The target is Selenoprotein W from Paramecium, possibly just one domain of it.

Target sequence: MRKFFTQIPKAVELLKANPALPVRAHIEYSILAEVCLKHLYPKSEVTLNSPDSRTGNIEVTIFKSDGQKELVHSKKNGQGNITPDNVAEIMQRVIRFVE

Starting minibinder: QEVPADKLYDAADEVYAPNSKIMGIALGGGEPPPLSDDKRDLYRKLMGDIREKSREVLKIMLAAKGKVISKEKFDIAVSNLREIKSLISEILQ

Co-folded model of the target and the binder:
């Protein structure tokens, strides 16, 4: 049996995030990214596109308070869907940008 | 009373593995199948319900930190997974 979900909580728990940071994010169409980000940064503000959106985009953009932003995941740029296998790596990119 | 978190993770994978396309769309996006307009509205409603229930399961899974889950939280998560299976069956009929 493929053990997708066995790996997510264990991998995410190893990440070193400061939960006090007021991270701001815009996430196009991923519950996985949303839930993981809110877990690491409970004070984060996350905006989503509509779940009815038919854009096909899967994009995660992180904003710092100083106006800097970073696109940490982009299906349009060839990084594929967000999955249980890659979501911890995406969260590492968030951490590197905001920490 | 506590339950090993792996029991929930295995239960979730038993829903996900045979339904990886539908669940992949619900959790991470992707294009829906071509549908008539009236079936499209039903599909959107059912997928919305799957997404909301999946969010609750994921929150419980992350809170367990790979260790243990209270019996109360485990029962909530399994109830949501059972409902997800039913919603998937409705999509597929």
């Amino acid at each position: 049996m493929r053990k997708f979900f066995t790996q997510i909580p264990k991998a995410v728990e190893l990440l070193k995030a400061n939960p006090a940071l007021p991270v701001r994010a815009h996430i196009e169409y991923s519950i996985l990214a949303e839930v993981c980000l809110k877990h690491l940064y409970p004070k984060s503000e996350v905006t989503l596109n509509s779940p009815d959106s038919r854009t096909g985009n899967i994009e995660v953009t992180i904003f710092k308070s100083d106006g800097q932003k970073e696109l940490v995941h982009s299906k349009k740029n060839g990084q594929g869907n967000i999955t249980p296998d890659n979501v911890a790596e995406i969260m590492q990119r968030v951490i590197r940008f905001v920490e | 009373q506590e339950v090993p978190a792996d029991k929930l993770y295995d239960a979730a994978d038993e829903v996900y593995a045979p339904n990886s396309k539908i669940m992949g769309i619900a959790l991470g996006g992707g294009e829906p199948p071509p549908l008539s307009d009236d079936k499209r509205d039903l599909y959107r409603k059912l997928m919305g319900d799957i997404r909301e229930k999946s969010r609750e399961v994921l929150k419980i899974m992350l809170a367990a930190k790979g260790k243990v889950i209270s019996k109360e939280k485990f029962d909530i998560a399994v109830s949501n997974l059972r409902e997800i299976k039913s919603l998937i069956s409705e999509i597929l009929q």

Every structure here, and every verdict on whether binding rises or falls, is computed rather than measured.

## Step 1

After D10Y/A26V/P32Q/L62Y, predicted affinity is far lower, and we keep the starting design. Binder L62, on helix 3, normally nestles among target P9, V12, V35, C36 and H39, while the other three positions only graze the target. A bulky, polar-tipped tyrosine may suit that mostly greasy patch poorly, but the variant has no reliable pose to check.

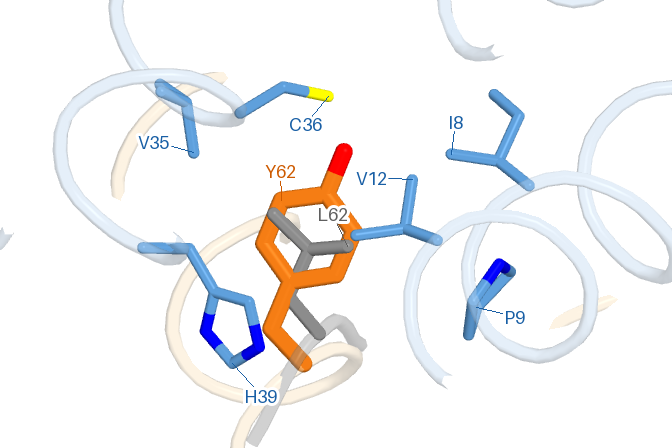
L62Y overlaid on the earlier pose near target V12, V35 and H39, with the old side chain gray, the new one orange and target residues blue. In every panel, a dashed line is a polar contact in that particular model; the text goes by what most predictions agree on, which may be fewer bonds.

## Step 2

Under D13Y/Y43I/R44E, modelled binding is much worse. Binder D13, on helix 1, hydrogen-bonds to the backbone of target F4 and F5. Tyrosine merely rests against F5, and binder L27 and L58 lose their hold on that ring. R44E removes a positive charge near target R54, but any benefit is hidden, and position 43 makes no steady contact. I suspect the lost hydrogen bonds.

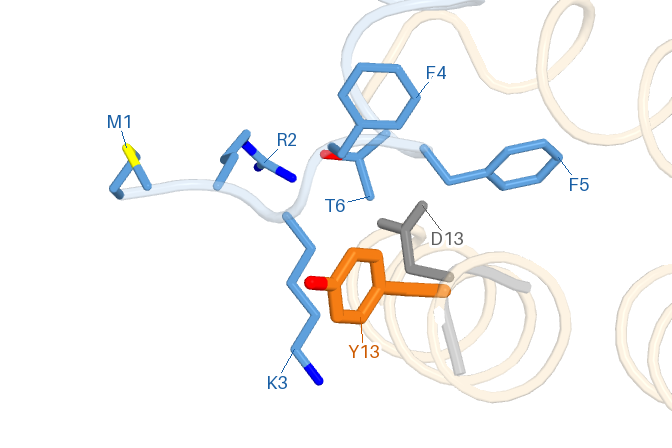
D13Y beside target K3, F4, F5 and T6.

## Step 3

The G29S/L58V/L62I/A63G variant performs far worse in prediction than the best design so far. The two leucines cover a hydrophobic surface, with binder L58 against target F5, L32 and V35. Valine and isoleucine branch close to the backbone and may fit it less well, while glycine can weaken helix 3. No dependable pose emerges, so these remain guesses.

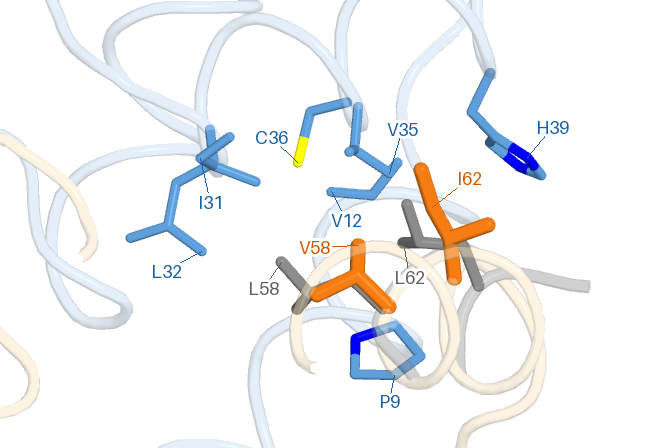
L62I and L58V overlaid on the earlier pose near target L32, V35 and C36.

## Step 4

With D6P/D10Y/D13E/P32S, the binder is expected to bind far less tightly. Proline cannot keep binder D6's salt bridge to target K10. Glutamate keeps D13's charge but carries it farther out, perhaps overshooting the target backbone. The model cannot place this variant with confidence.

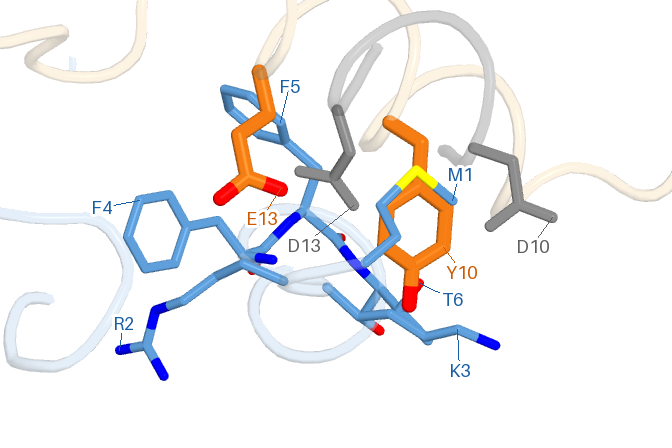
D13E and D10Y overlaid on the earlier pose near target K3, F4, F5 and T6.

## Step 5

After D13T/R40K/L62F, computed affinity drops sharply. Phenylalanine keeps binder L62's partners and adds target I8, and lysine 40 puts a positive charge near target R54. Threonine 13, however, only brushes target R2 and F5. Aspartate's hydrogen bonds are gone again, which may outweigh any extra packing.

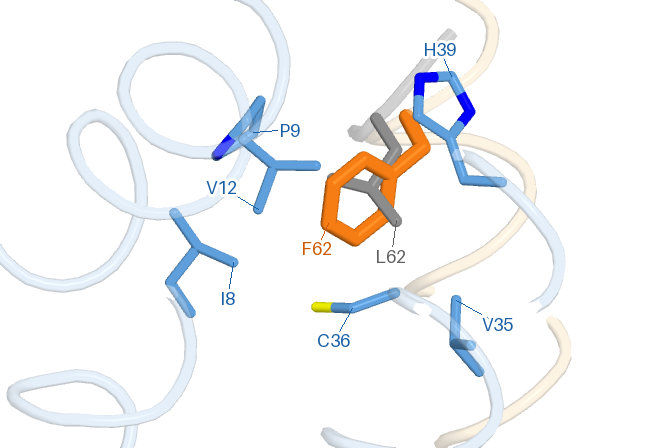
L62F among target I8, P9, V12, V35, C36 and H39.

## Step 6

Under A12M/G30M/M61H/K65I, predicted binding is much worse. Locally, little looks amiss: binder positions 12 and 61 still meet target F5, isoleucine 65 adds target P9, and position 30 gives up only glancing contacts. Elsewhere, binder D13 and L27 lose hydrogen bonds to the backbone of target F5 and L32, respectively. Changed shapes around F5 may unseat the binder.

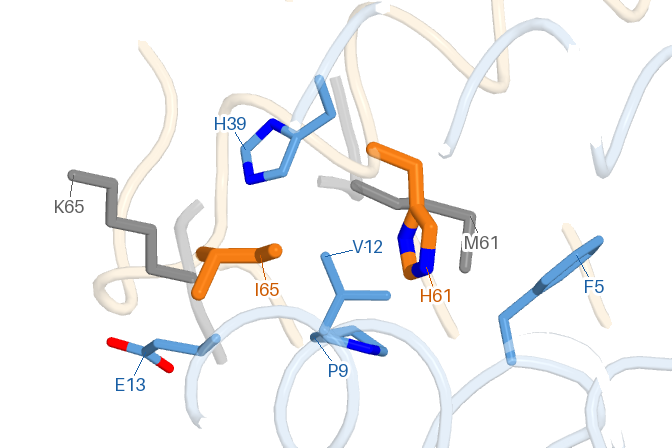
M61H and K65I near target F5, P9 and E13.

## Step 7

In the model, G28I/R40A/M61L does far worse than the best design so far. Isoleucine 28, on helix 2, reaches target F4 and N81, which glycine did not, and alanine 40 still only skims target R54. But leucine 61 loses target P9, binder L58 loses target L32, and binder L62 loses target C36. Looser packing along helix 3 may be the cost.

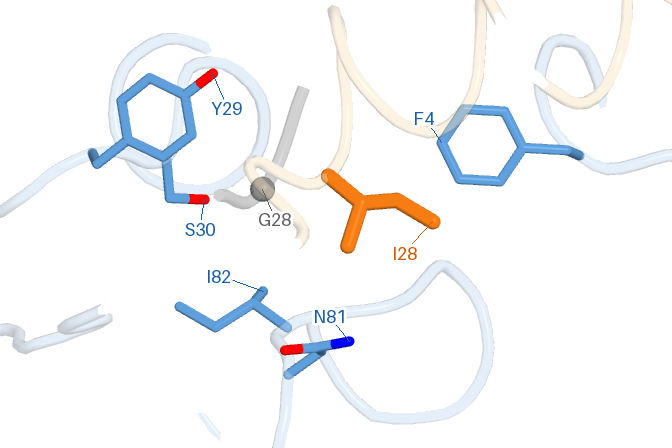
G28I near target F4, N81 and I82.

## Step 8

With E14P/G29A/R51D/L62V, we expect much weaker binding, and no trustworthy pose appears. Binder R51 lies across target Y29 and I31 and hydrogen-bonds to Y29, a long reach for aspartate. Valine shortens the hydrophobic side chain at 62, and proline may disrupt helix 1. Any of these could contribute.

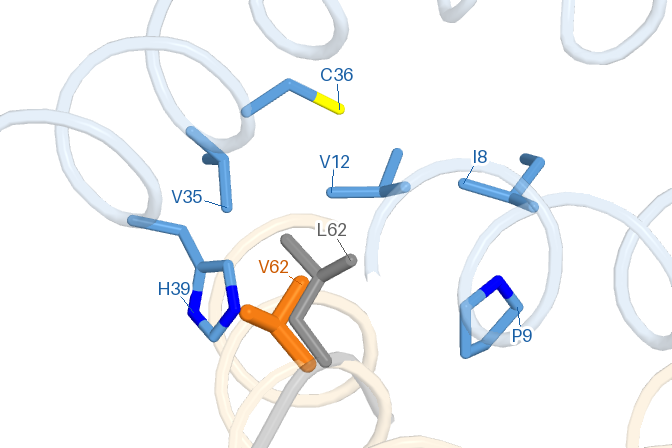
L62V overlaid on the earlier pose near target V12, V35 and C36.

## Step 9

After Y16M/G30A/R44K/R55L, predicted affinity is far lower. Methionine removes the binder ring that lies against target F4 and F5. Binder R55 normally does two jobs, packing on target I31 and forming a salt bridge with E34, and leucine could do only the first. With the pose uncertain, we cannot apportion the loss.

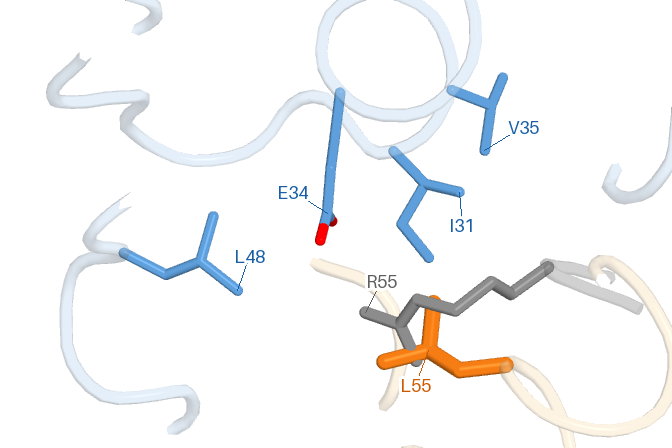
R55L near target I31, E34 and V35.

## Step 10

Under D10A/R44L/R51M/L62R, computed binding is much worse, again without a convincing pose. Methionine cannot reproduce binder R51's hydrogen bond to target Y29. Arginine 62 brings charge to the patch around target V12 and V35, where shedding its water would probably be costly.

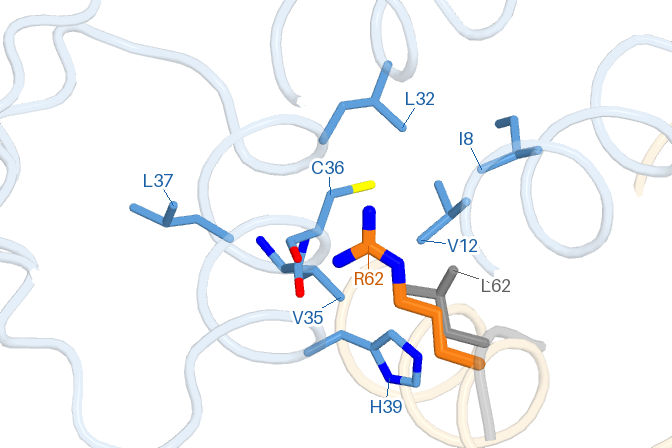
L62R overlaid on the earlier pose near target V12, V35, C36 and H39.

## Step 11

The D6E/P32R/L58E/L62I variant is predicted to fall far short of the best design so far, still the starting one. Glutamate 6 could preserve the bridge to target K10, but glutamate 58 puts charge where leucine met target F5, L32 and V35. Arginine 32 might also repel target R54. There is no reliable pose to test either idea.

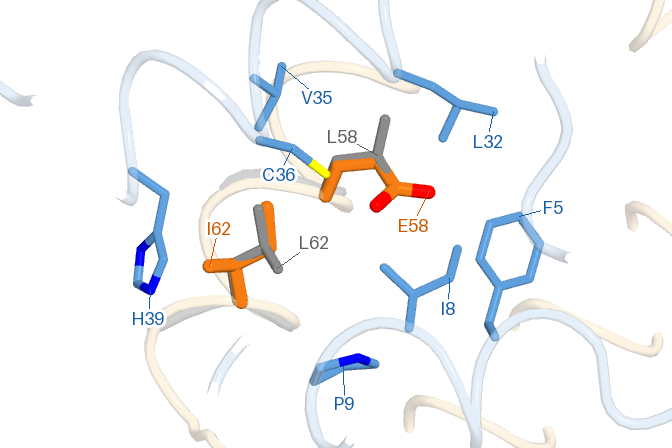
L58E and L62I overlaid on the earlier pose near target F5, L32 and V35.

## Step 12

With Y16F/G28M/S36P/M61I, the binder is expected to bind more tightly, and we carry all four substitutions forward. Methionine 28 packs against target F4 and T83, where glycine offered no side chain. Phenylalanine 16 keeps target F5 but lets go of F4. Isoleucine 61 holds both target F5 and P9, unlike the leucine in step 7, and loop proline 36 makes no steady contact.

Nearby, binder D13 gains a hydrogen bond to target T6 and binder M23 reaches F4, though binder L58 loses target L32 and binder K65 loses target E13. Fuller coverage of the target's N-terminal segment is a plausible explanation, but no single substitution can take the credit.

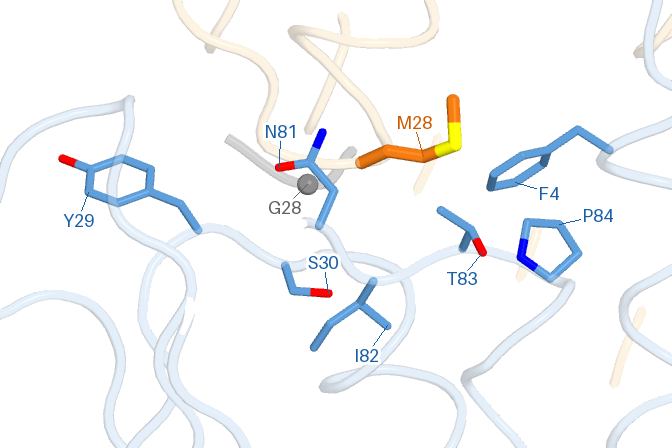
G28M near target F4, I82, T83 and P84.

## Step 13

After A17L/M28W/L58W/L62V, modelled affinity is far below that of the step 12 design. Tryptophans replace binder M28, against target F4 and T83, and binder L58, against target F5, I8 and V35. Such large, rigid rings may not fit, and valine shortens position 62 as well. The pose is too uncertain to say which matters.

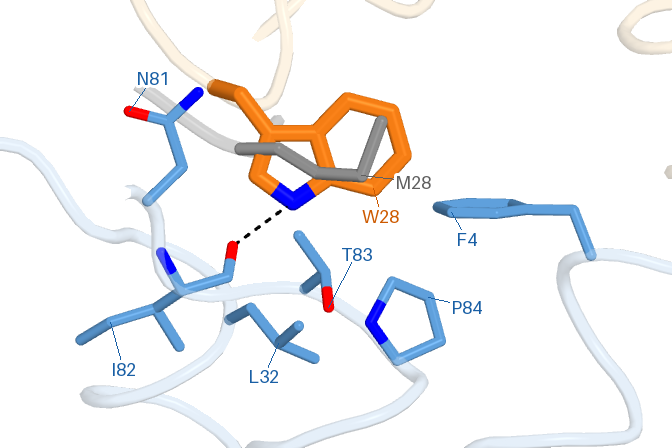
M28W near target F4, I82 and T83.

## Step 14

Under A17V/R51L/R55K/L62W, predicted binding is much worse, with no credible pose. Binder R51 and R55 both lean on target I31, and both change shape here, although lysine could still pair with target E34. Tryptophan may crowd the site that binder L62 fills between target I8, V35, C36 and H39.

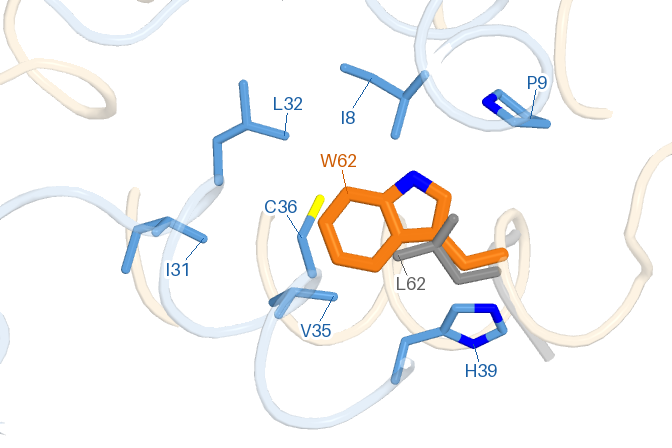
L62W overlaid on the earlier pose near target I8, V35, C36 and H39.

## Step 15

Computationally, Y9I/D13Y/F16L performs far worse than the best design so far. Isoleucine 9 loses target P9, and leucine 16 touches target M1 and F5. Tyrosine 13 packs on target M1 and R2, abandoning the hydrogen bonds to F4, F5 and T6. Binder M23, L27 and I61 also lose packing. As in step 2, removing the aspartate seems to loosen the surrounding interface.

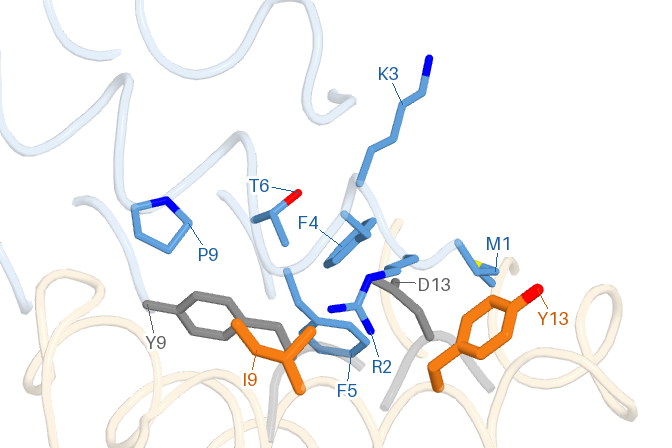
D13Y and Y9I along target M1 to T6 and P9.

## Step 16

With E14K/S54A/K59E, we expect tighter binding, and these substitutions are kept. Binder positions 14 and 54 have no steady target contact before or after, and glutamate 59 rests on target V35 just as lysine did. Elsewhere, binder F16 gains target M1 and F4, binder M23 shifts from F4 to F5, and binder R55 stops packing on target E34. The substituted residues' own contacts don't explain the gain, though alanine may stabilize helix 3.

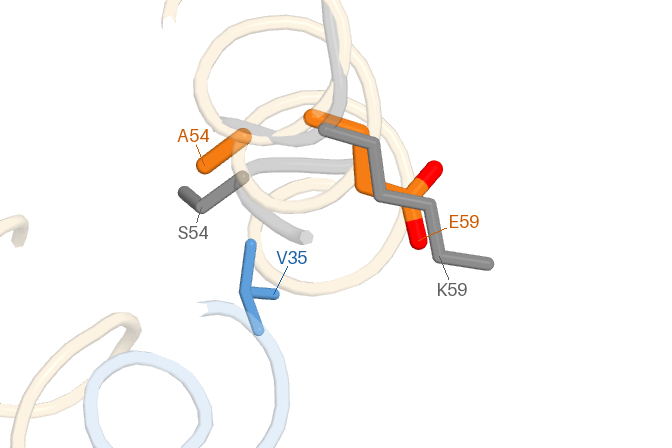
K59E and S54A, shown with target V35.

## What the predictions favor

The best design overall combines Y16F/G28M/S36P/M61I with E14K/S54A/K59E. It is predicted to bind far better than the start, with a confidently modelled interface.

Final sequence: QEVPADKLYDAADKVFAPNSKIMGIALMGGEPPPLPDDKRDLYRKLMGDIREKAREVLEIILAAKGKVISKEKFDIAVSNLREIKSLISEILQ

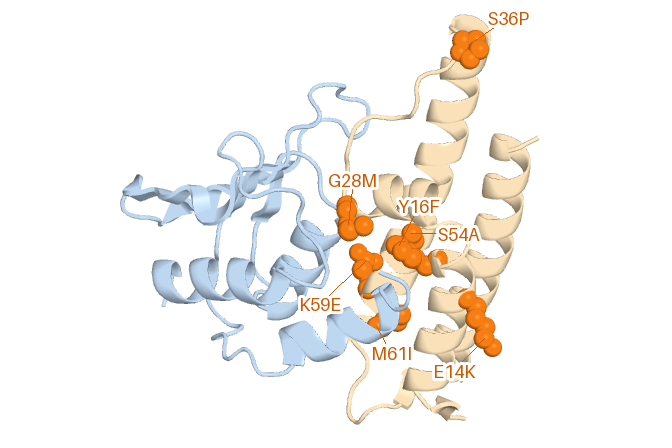
The whole final complex, with the target pale blue, the binder pale orange and side chains that differ from the start as orange spheres.

The predictions favor a hydrophobic cradle around target F4 and F5, built from binder A12, F16, M23, L27, M28, V57, L58 and I61. That means an aromatic ring at 16, a flexible methionine at 28 and an isoleucine that also reaches target P9 at 61. Binder Y9 covers target T6 and P9, while leucines at 58 and 62 cover the patch around target I8 and V35.

They also favor precise polar contacts. Binder D13 hydrogen-bonds to the target backbone from F4 to T6, and L27's backbone bonds to that of target I31 and L32. Long, positive side chains suit the acidic spots, with binder R55 pairing with target E34, and R44 and R51 with target D52.

Avoid replacing D13, trading away R51 or R55, or putting charge, large rings or beta-branched side chains at 58 and 62. Every variant that did so fared far worse in prediction, though always with other substitutions alongside, so these lessons remain inferences.